Side-chain substitutions in a minibinder against a bacterial monooxygenase

The target was a monooxygenase from the Terrabacteria group, possibly a single domain of it: MDHPVGPVLRMCDEVESVVAAIRDDNPDIDIDVVDRGSYVRVQGPGRVRVTEASLQRHLGPAFELRSLQTMLSSFAGRIHTSSDEISWEWATKREGARA

The starting design was a 94-residue minibinder: EEDDEDDEDDPFFFPKDRSKAASHVAGFMIYVARKRGGSLGISKKKLFRIGYRIYKRAKRRVRRLRRRNPNLSEWELIDRYNDYLIEDVLKAIQ

Structure prediction before any mutation:
Amino acid sequence: MDHPVGPVLRMCDEVESVVAAIRDDNPDIDIDVVDRGSYVRVQGPGRVRVTEASLQRHLGPAFELRSLQTMLSSFAGRIHTSSDEISWEWATKREGARA
Amino acid sequence: EEDDEDDEDDPFFFPKDRSKAASHVAGFMIYVARKRGGSLGISKKKLFRIGYRIYKRAKRRVRRLRRRNPNLSEWELIDRYNDYLIEDVLKAIQ
């Protein structure tokens, strides 16, 4: 997997639903999920996104996108946050000209 | 003056918001204590402060590890960060 990016989630009851939402929002890429016991790595090549709509579909209409951020222990890639989406994108310090 | 921008531009992005970082670790301490059949008996304020200290220490240890081992992948560093967090969480809730 080239340039793996994505969230690292602390283990909690909601993890399976969050993973499902991530898979829904990234249908065209391989999402690899690594369960380390105390945390779960969710990674995909180049760019991974998750939307509030998909999270609410799996966790209920009251689930807020900002609640996902309290589950993040870390992440790989550059994080981007909007009112309805979080994404992680591979970035190079030299501005991608050679990456 | 030296590499303040390196800390800011780390390709391995830790949560930079102190409040969110402390909340994450505090929530993790509660989760682990519950799984062990207990509760922490610690005030919200103290739990938050402990969580922040654990987060800062884990970051510092990972930055040092990266300097000493420049060939480690970002995901290896992420694994070590999380290992350092859980190590300190387990000590804090014993």
């Amino acid at each position: 997997m080239d340039h793996p990016v994505g969230p690292v989630l602390r283990m909690c009851d909601e993890v399976e639903s969050v993973v499902a939402a991530i898979r829904d929002d990234n249908p065209d890429i391989d999402i690899d999920v690594v369960d380390r016991g105390s945390y779960v790595r969710v990674q995909g090549p180049g760019r991974v996104r998750v939307t509030e709509a998909s999270l609410q579909r799996h966790l209920g209409p009251a689930f807020e996108l900002r609640s996902l951020q309290t589950m993040l222990s870390s992440f790989a890639g550059r994080i981007h946050t909007s009112s309805d989406e979080i994404s992680w994108e591979w970035a190079t310090k030299r501005e991608g000209a050679r990456a | 003056e030296e590499d303040d921008e390196d800390d800011e531009d780390d390709p391995f992005f830790f949560p930079k918001d102190r409040s969110k970082a402390a909340s994450h670790v505090a929530g993790f301490m509660i989760y682990v204590a519950r799984k062990r059949g207990g509760s922490l008996g610690i005030s919200k304020k103290k739990l938050f402060r402990i969580g922040y200290r654990i987060y800062k220490r884990a970051k510092r240890r990972v930055r040092r590890l990266r300097r000493r081992n420049p060939n480690l992948s970002e995901w290896e560093l992420i694994d070590r960060y999380n290992d350092y967090l859980i190590e300190d969480v387990l000590k804090a809730i014993q």

The site consisted mostly of the target's strands and adjoining loops. Binder helix 4 lay across the strands, with Trp75 and Ile78 against target Val8 and Ala76, Asp79 beside target Arg36 and Arg41, and Asn82 at target Ser73 and Ser74. Binder helix 2 met the target from Arg10 to Asp13 and around Gln69 to Leu72, while a binder loop reached target Phe75.

Every complex described here was a computer model, and every binding outcome was a prediction drawn from those models rather than a measurement. Each variant was ranked against the parent, meaning the best design up to that point.

1. Phe28Asp, in binder helix 2, was predicted to be neutral. The phenylalanine had rested against target Arg10 and Ser38, and the aspartate kept only the Arg10 contact. The aromatic ring appeared dispensable, but placing an acid beside the arginine brought no evident reward. The parent stayed as it was.

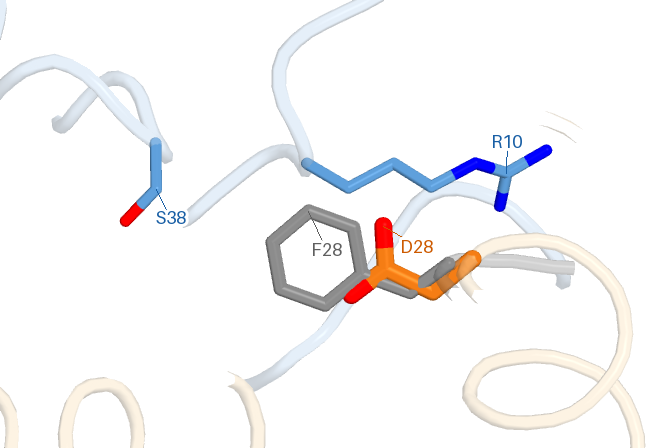
Phe28Asp beside target Arg10 and Ser38, with the old side chain in gray, the new one in orange and target residues in blue. Each close-up shows one of several predicted models, with close polar atoms joined by dashes; the text goes by what most predictions agree on, which may be fewer bonds.

2. Asn82Ser, in helix 4, was predicted to be strongly deleterious and was dropped. Asparagine had hydrogen-bonded to target Ser73 and Ser74 while leaning on Tyr39. The variant could not be placed reliably on the target, so its contacts were unknown. Serine is shorter and probably could not replace an amide that both donates and accepts hydrogen bonds.

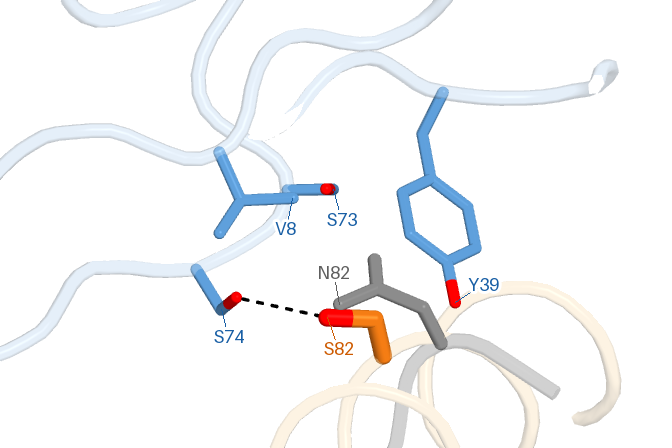
Asn82Ser with target Val8, Tyr39, Ser73 and Ser74.

3. Together, Asp9Glu and Asn82Gly were predicted to be deleterious, and neither was kept. Binder Asp9, in helix 1, had only grazed target Lys93, and the variant had no dependable binding geometry. Glycine removes the amide and tends to loosen a helix, making it the likelier cause, though the pair was not separated.

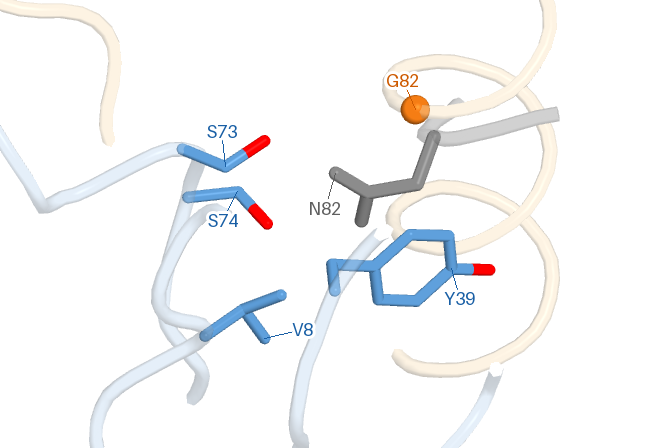
Asn82Gly with target Val8, Tyr39, Ser73 and Ser74.

4. The prediction for Tyr81Ile, in helix 4, was deleterious, so tyrosine stayed. Its ring had lain against target Ser74, and with isoleucine the binder's placement became uncertain. A broad, flat side chain may cover this part of the strand better than a short, branched one.

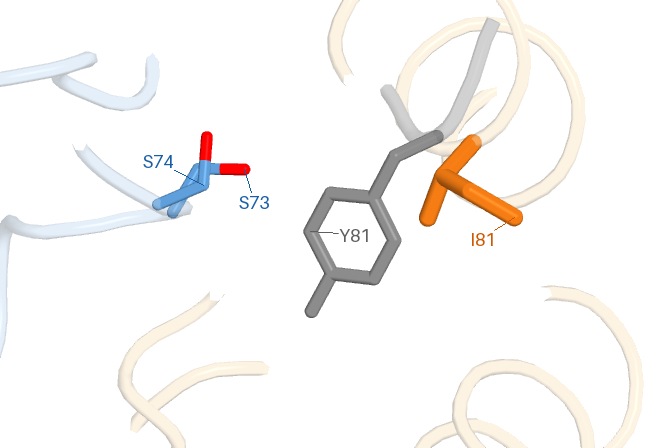
Tyr81Ile near target Ser73 and Ser74.

5. Arg34Asn, in helix 2, was predicted to be neutral and was not adopted. The salt bridge to target Asp13 disappeared, and asparagine found no consistent partner. That ion pair apparently added little, as is common when water competes for the charges.

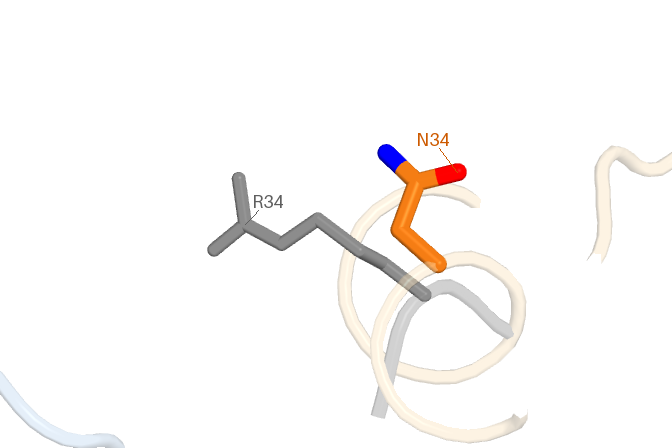
Arg34Asn, with the old binder overlaid on the new pose and no target residue near enough to be drawn.

6. Phe13Ile with Lys20Ile was predicted to be beneficial, and this variant became the parent. In the binder loop, position 13 went from packing against target Phe75 to sharing a backbone-to-backbone hydrogen bond with it. In helix 2, position 20 exchanged a hydrogen bond to target Gln69 for packing against the same residue. A compact nonpolar group may settle there more easily than a flexible lysine, but this trial alone could not divide the credit.

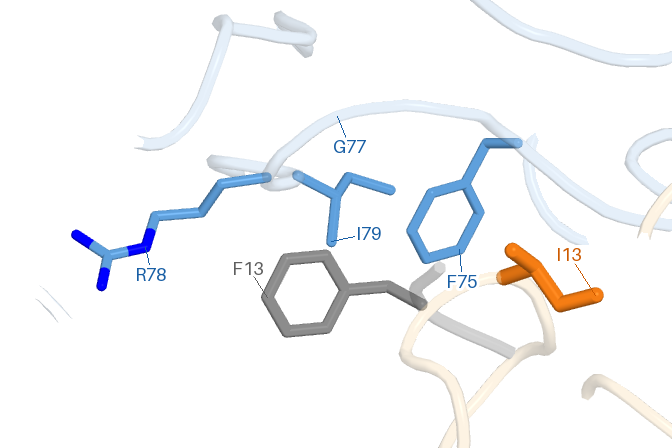
Phe13Ile with target Phe75, Gly77, Arg78 and Ile79.

7. For Asp83Val, in helix 4, the prediction was neutral, and the parent was retained. Aspartate had only brushed target Tyr39, and valine made no lasting contact, suggesting a position peripheral to the interface.

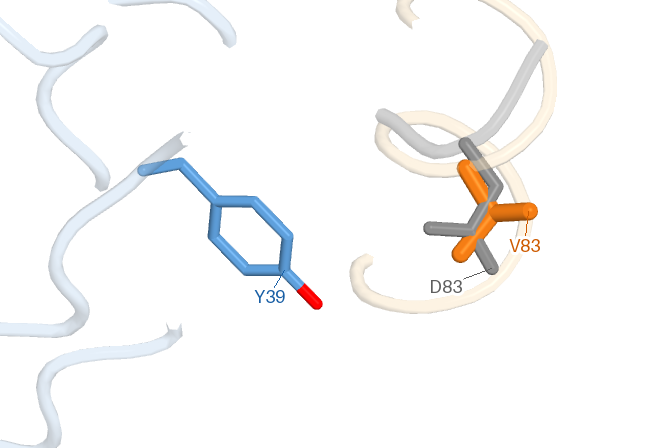
Asp83Val near target Tyr39.

8. Asp79Pro and Ile86Val, both in helix 4, were jointly predicted to be strongly deleterious and were discarded. Binder Asp79 had formed salt bridges with target Arg36 and Arg41 and a hydrogen bond to Tyr39, while binder Ile86 had touched target Ser38 and Tyr39. No reliable complex emerged. Proline removes the charge and interrupts helical hydrogen bonding, a plausible cause, although the smaller valine may have contributed.

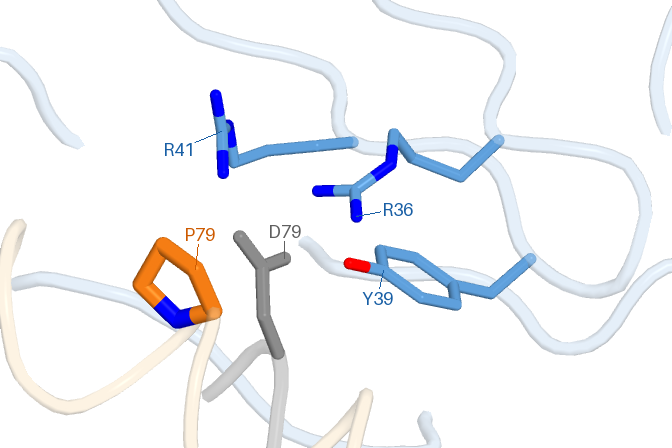
Asp79Pro with target Arg36, Tyr39 and Arg41.

9. Combining Asp79Pro with Asn82Asp was also predicted to be strongly deleterious, leaving the parent unchanged. In the parent, binder Asn82 hydrogen-bonded to target Arg10, Ser73 and Ser74, whereas the variant's contacts could not be assigned. Besides the likely strain from proline, a charged aspartate cannot donate hydrogen bonds as the amide can. Either change could have done the damage.

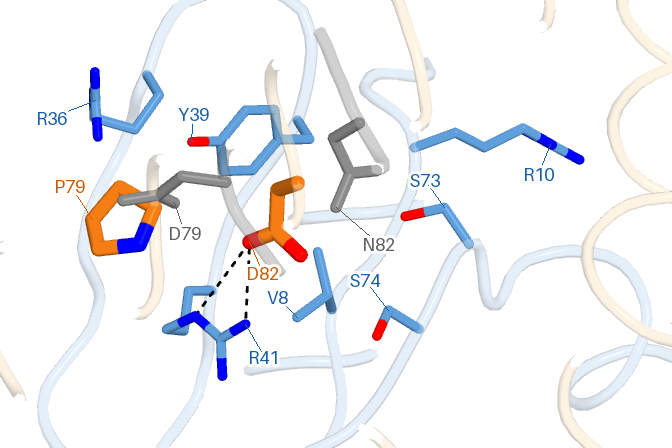
Asn82Asp and Asp79Pro with target residues including Arg10, Arg36, Tyr39, Arg41, Ser73 and Ser74.

10. The loop substitution Phe12Tyr was predicted to be neutral and was not carried forward. Tyrosine kept the contact with target Gly77 and added Arg78, while binder Arg34 lost its salt bridge to target Asp13. These changes may have offset each other, or both may have been minor.

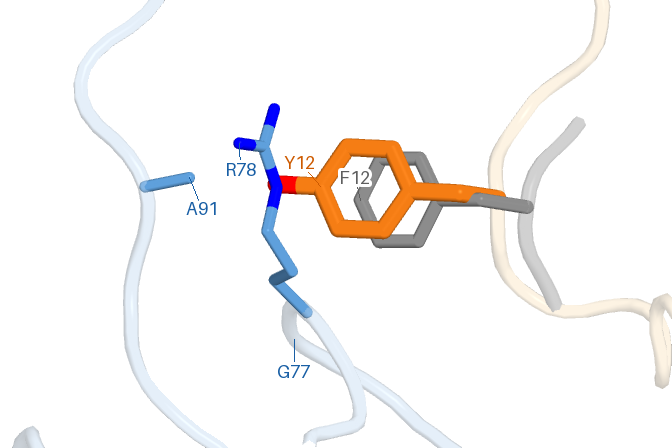
Phe12Tyr with target Gly77, Arg78 and Ala91.

11. Ile13Met gave a neutral prediction, so isoleucine remained. Both residues made the same main-chain hydrogen bond with target Phe75, an interaction that need not depend much on the side chain.

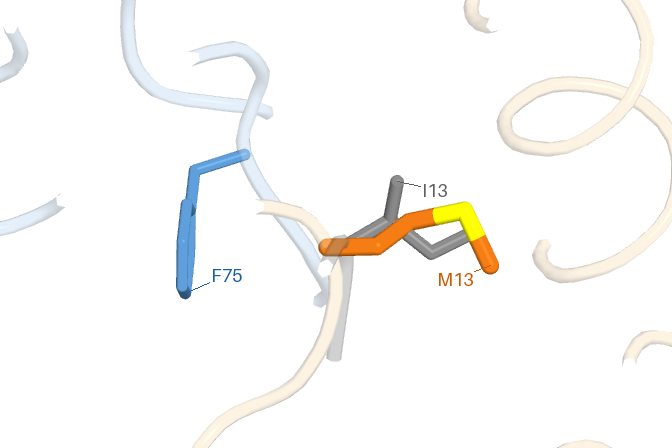
Ile13Met beside target Phe75.

12. Pro15Gln, in the same loop, was predicted to be beneficial and entered the parent. Proline had made glancing contact with target Leu72, Ser73 and Phe75, and glutamine had no steady partner, so the contacts did not explain the gain. Releasing proline's constraint on the loop backbone was one possibility.

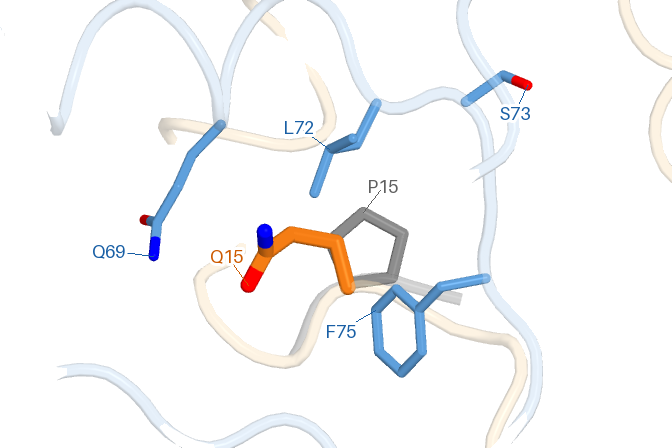
Pro15Gln with target Gln69, Leu72, Ser73 and Phe75.

13. In helix 2, His24Asn was predicted to be beneficial and was kept. Histidine had packed against target Thr70, Leu72 and Ser73, with its backbone hydrogen-bonded to Arg10. Asparagine sat against target Arg10, Thr70 and Ser73 and hydrogen-bonded to the backbone of Thr70, Met71 and Leu72. The small amide seemed a better match for the main-chain groups available where the target helix gave way to a loop.

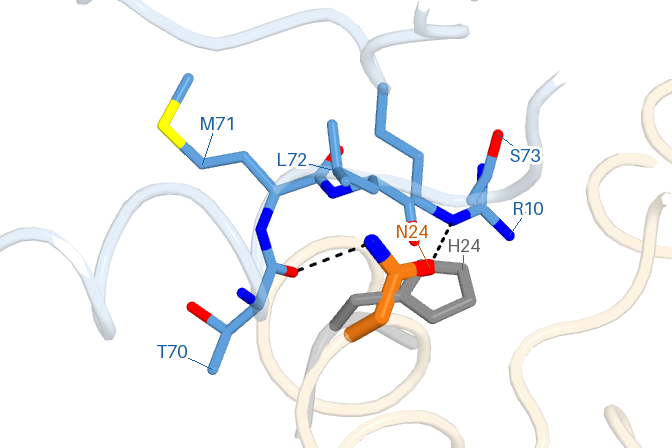
His24Asn with target Arg10 and Thr70 through Ser73.

14. Ile13Phe, restoring the starting residue, was predicted to be neutral, and the parent kept isoleucine. Phenylalanine preserved the backbone bond to target Phe75 and added packing against Ser74 and Phe75, to no apparent advantage. This pointed to Lys20Ile as the useful half of trial 6, although the parent had changed since then.

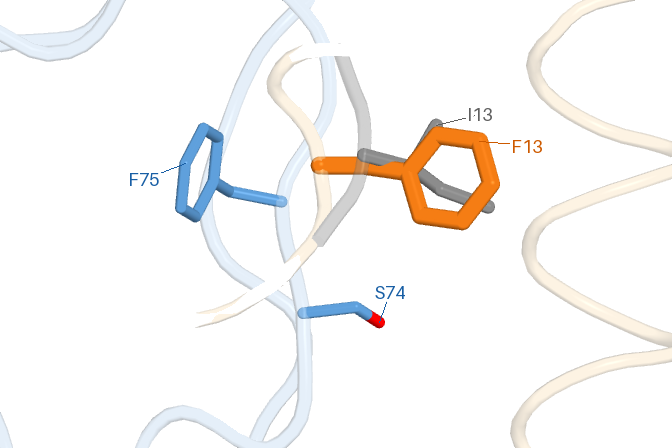
Ile13Phe beside target Ser74 and Phe75.

15. Shortening a loop side chain by Gln15Asn was predicted to be neutral. Glutamine had lightly touched target Gln69 and Phe75 in this parent, and asparagine only skimmed Phe75. The result fitted the idea that losing proline mattered more than the length of its replacement. Glutamine stayed.

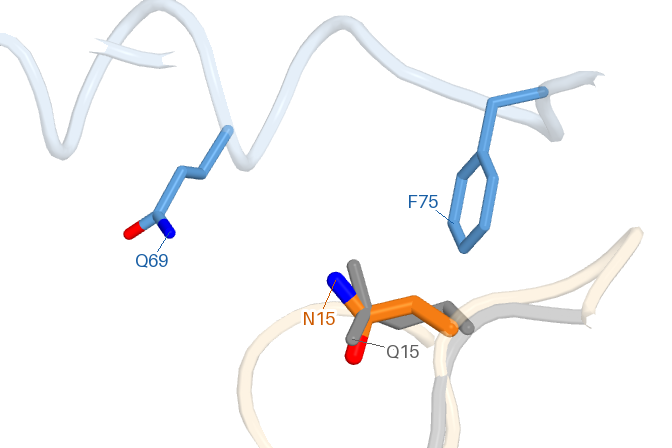
Gln15Asn with target Gln69 and Phe75.

16. The pair Phe14Trp and Tyr81Asn was predicted to be strongly deleterious and was rejected. In the loop, phenylalanine had scarcely reached target Phe75, whereas tryptophan pressed against Gln69, Leu72, Phe75 and Ile79. However, binder position 81 lost target Ser74, and binder Ile20, Asn24 and Ile78 lost contacts with target Thr70, Met71 and Ala76, respectively. Trial 4 made removal of the tyrosine a suspect, but the bulky tryptophan might also have shifted the binder.

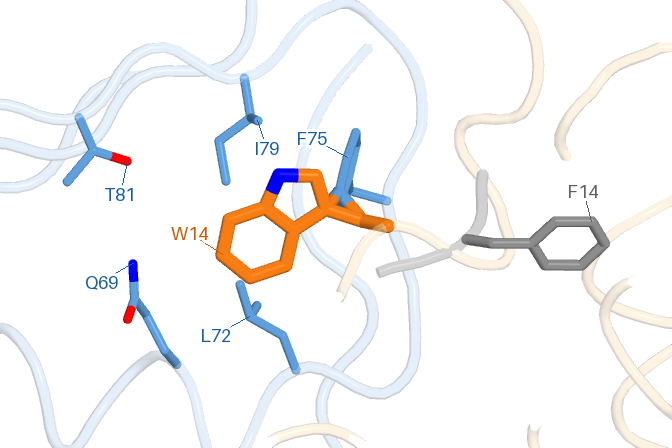
Phe14Trp with target Gln69, Leu72, Phe75, Ile79 and Thr81.

17. Asp79Gly was predicted to be deleterious, so aspartate was retained. The salt bridge to target Arg41 and hydrogen bond to Tyr39 gave way to a faint contact with Tyr39. This single substitution supported a role for the carboxylate beside the target's basic patch, though glycine may also have destabilized helix 4.

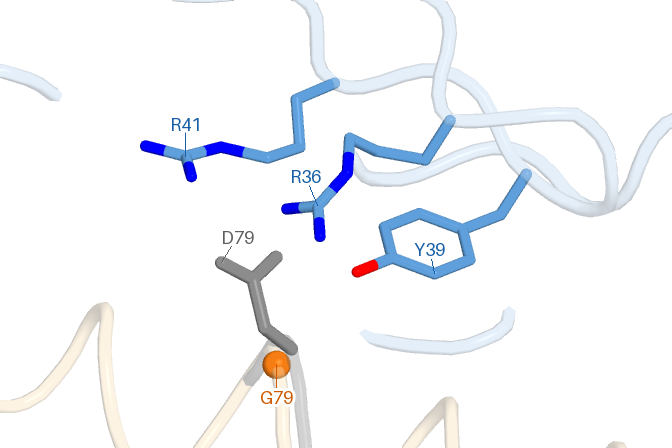
Asp79Gly with target Arg36, Tyr39 and Arg41.

18. With Arg34Tyr, the predicted effect was neutral and the parent stood. Tyrosine replaced the salt bridge to target Asp13 with a marginal contact. As in trial 5, the charge pair seemed optional.

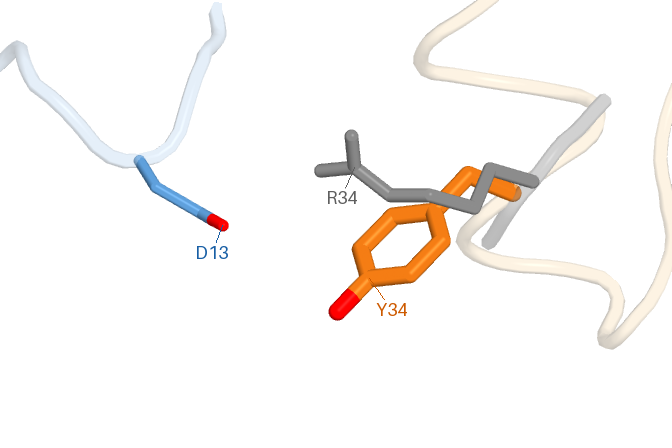
Arg34Tyr near target Asp13.

19. Phe28Leu was predicted to be beneficial and was carried forward. The ring had packed against target Arg10, while leucine made only light contact with Arg10 and Ser38. Elsewhere, binder Gln15 gained hydrogen bonds to the backbone of target Gln69 and Leu72. Less bulk may have let the binder settle differently. Since aspartate had been neutral in an earlier parent, leucine's nonpolar character or preference for helices may also have mattered.

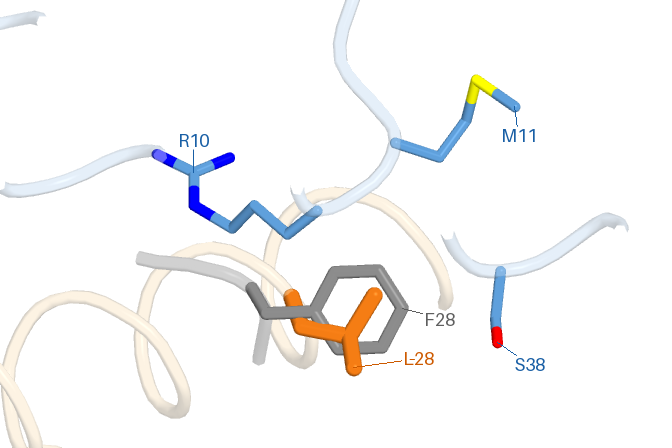
Phe28Leu with target Arg10, Met11 and Ser38.

The best design overall came from trial 19: EEDDEDDEDDPFIFQKDRSIAASNVAGLMIYVARKRGGSLGISKKKLFRIGYRIYKRAKRRVRRLRRRNPNLSEWELIDRYNDYLIEDVLKAIQ

It carried Phe13Ile, Pro15Gln, Lys20Ile, His24Asn and Phe28Leu. The predictions ranked it far above the start, and its interface was modelled with confidence.

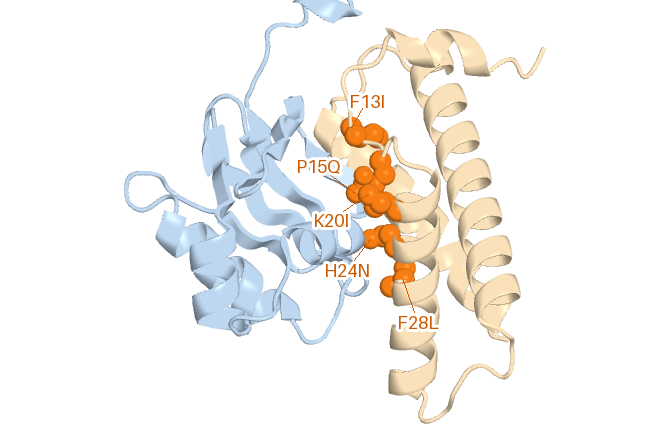
The final complex, with the target in pale blue, the binder in pale orange and side chains that differ from the start as orange spheres.

Against this target, the predictions favored a helix 4 with an amide at binder position 82 for target Ser73 and Ser74, an acid at 79 for target Arg41 and Tyr39, and a tyrosine at 81 over target Ser74. Binder Trp75 and Ile78 supplied nonpolar packing around target Val8 and Ala76, and binder Tyr31 covered target Met11 and Cys12, but these were never varied.

Elsewhere on the binder, the predictions favored asparagine at 24 to engage the target backbone from Thr70 to Leu72, leucine at 28, probably isoleucine at 20, and glutamine or asparagine in place of proline at 15. Positions 12, 13, 34 and 83 tolerated the substitutions tried. The changes to avoid were replacements of binder Asp79, Tyr81 or Asn82, including helix-disrupting proline or glycine: every variant that altered one of these residues was predicted to be deleterious, even when it gained contacts elsewhere.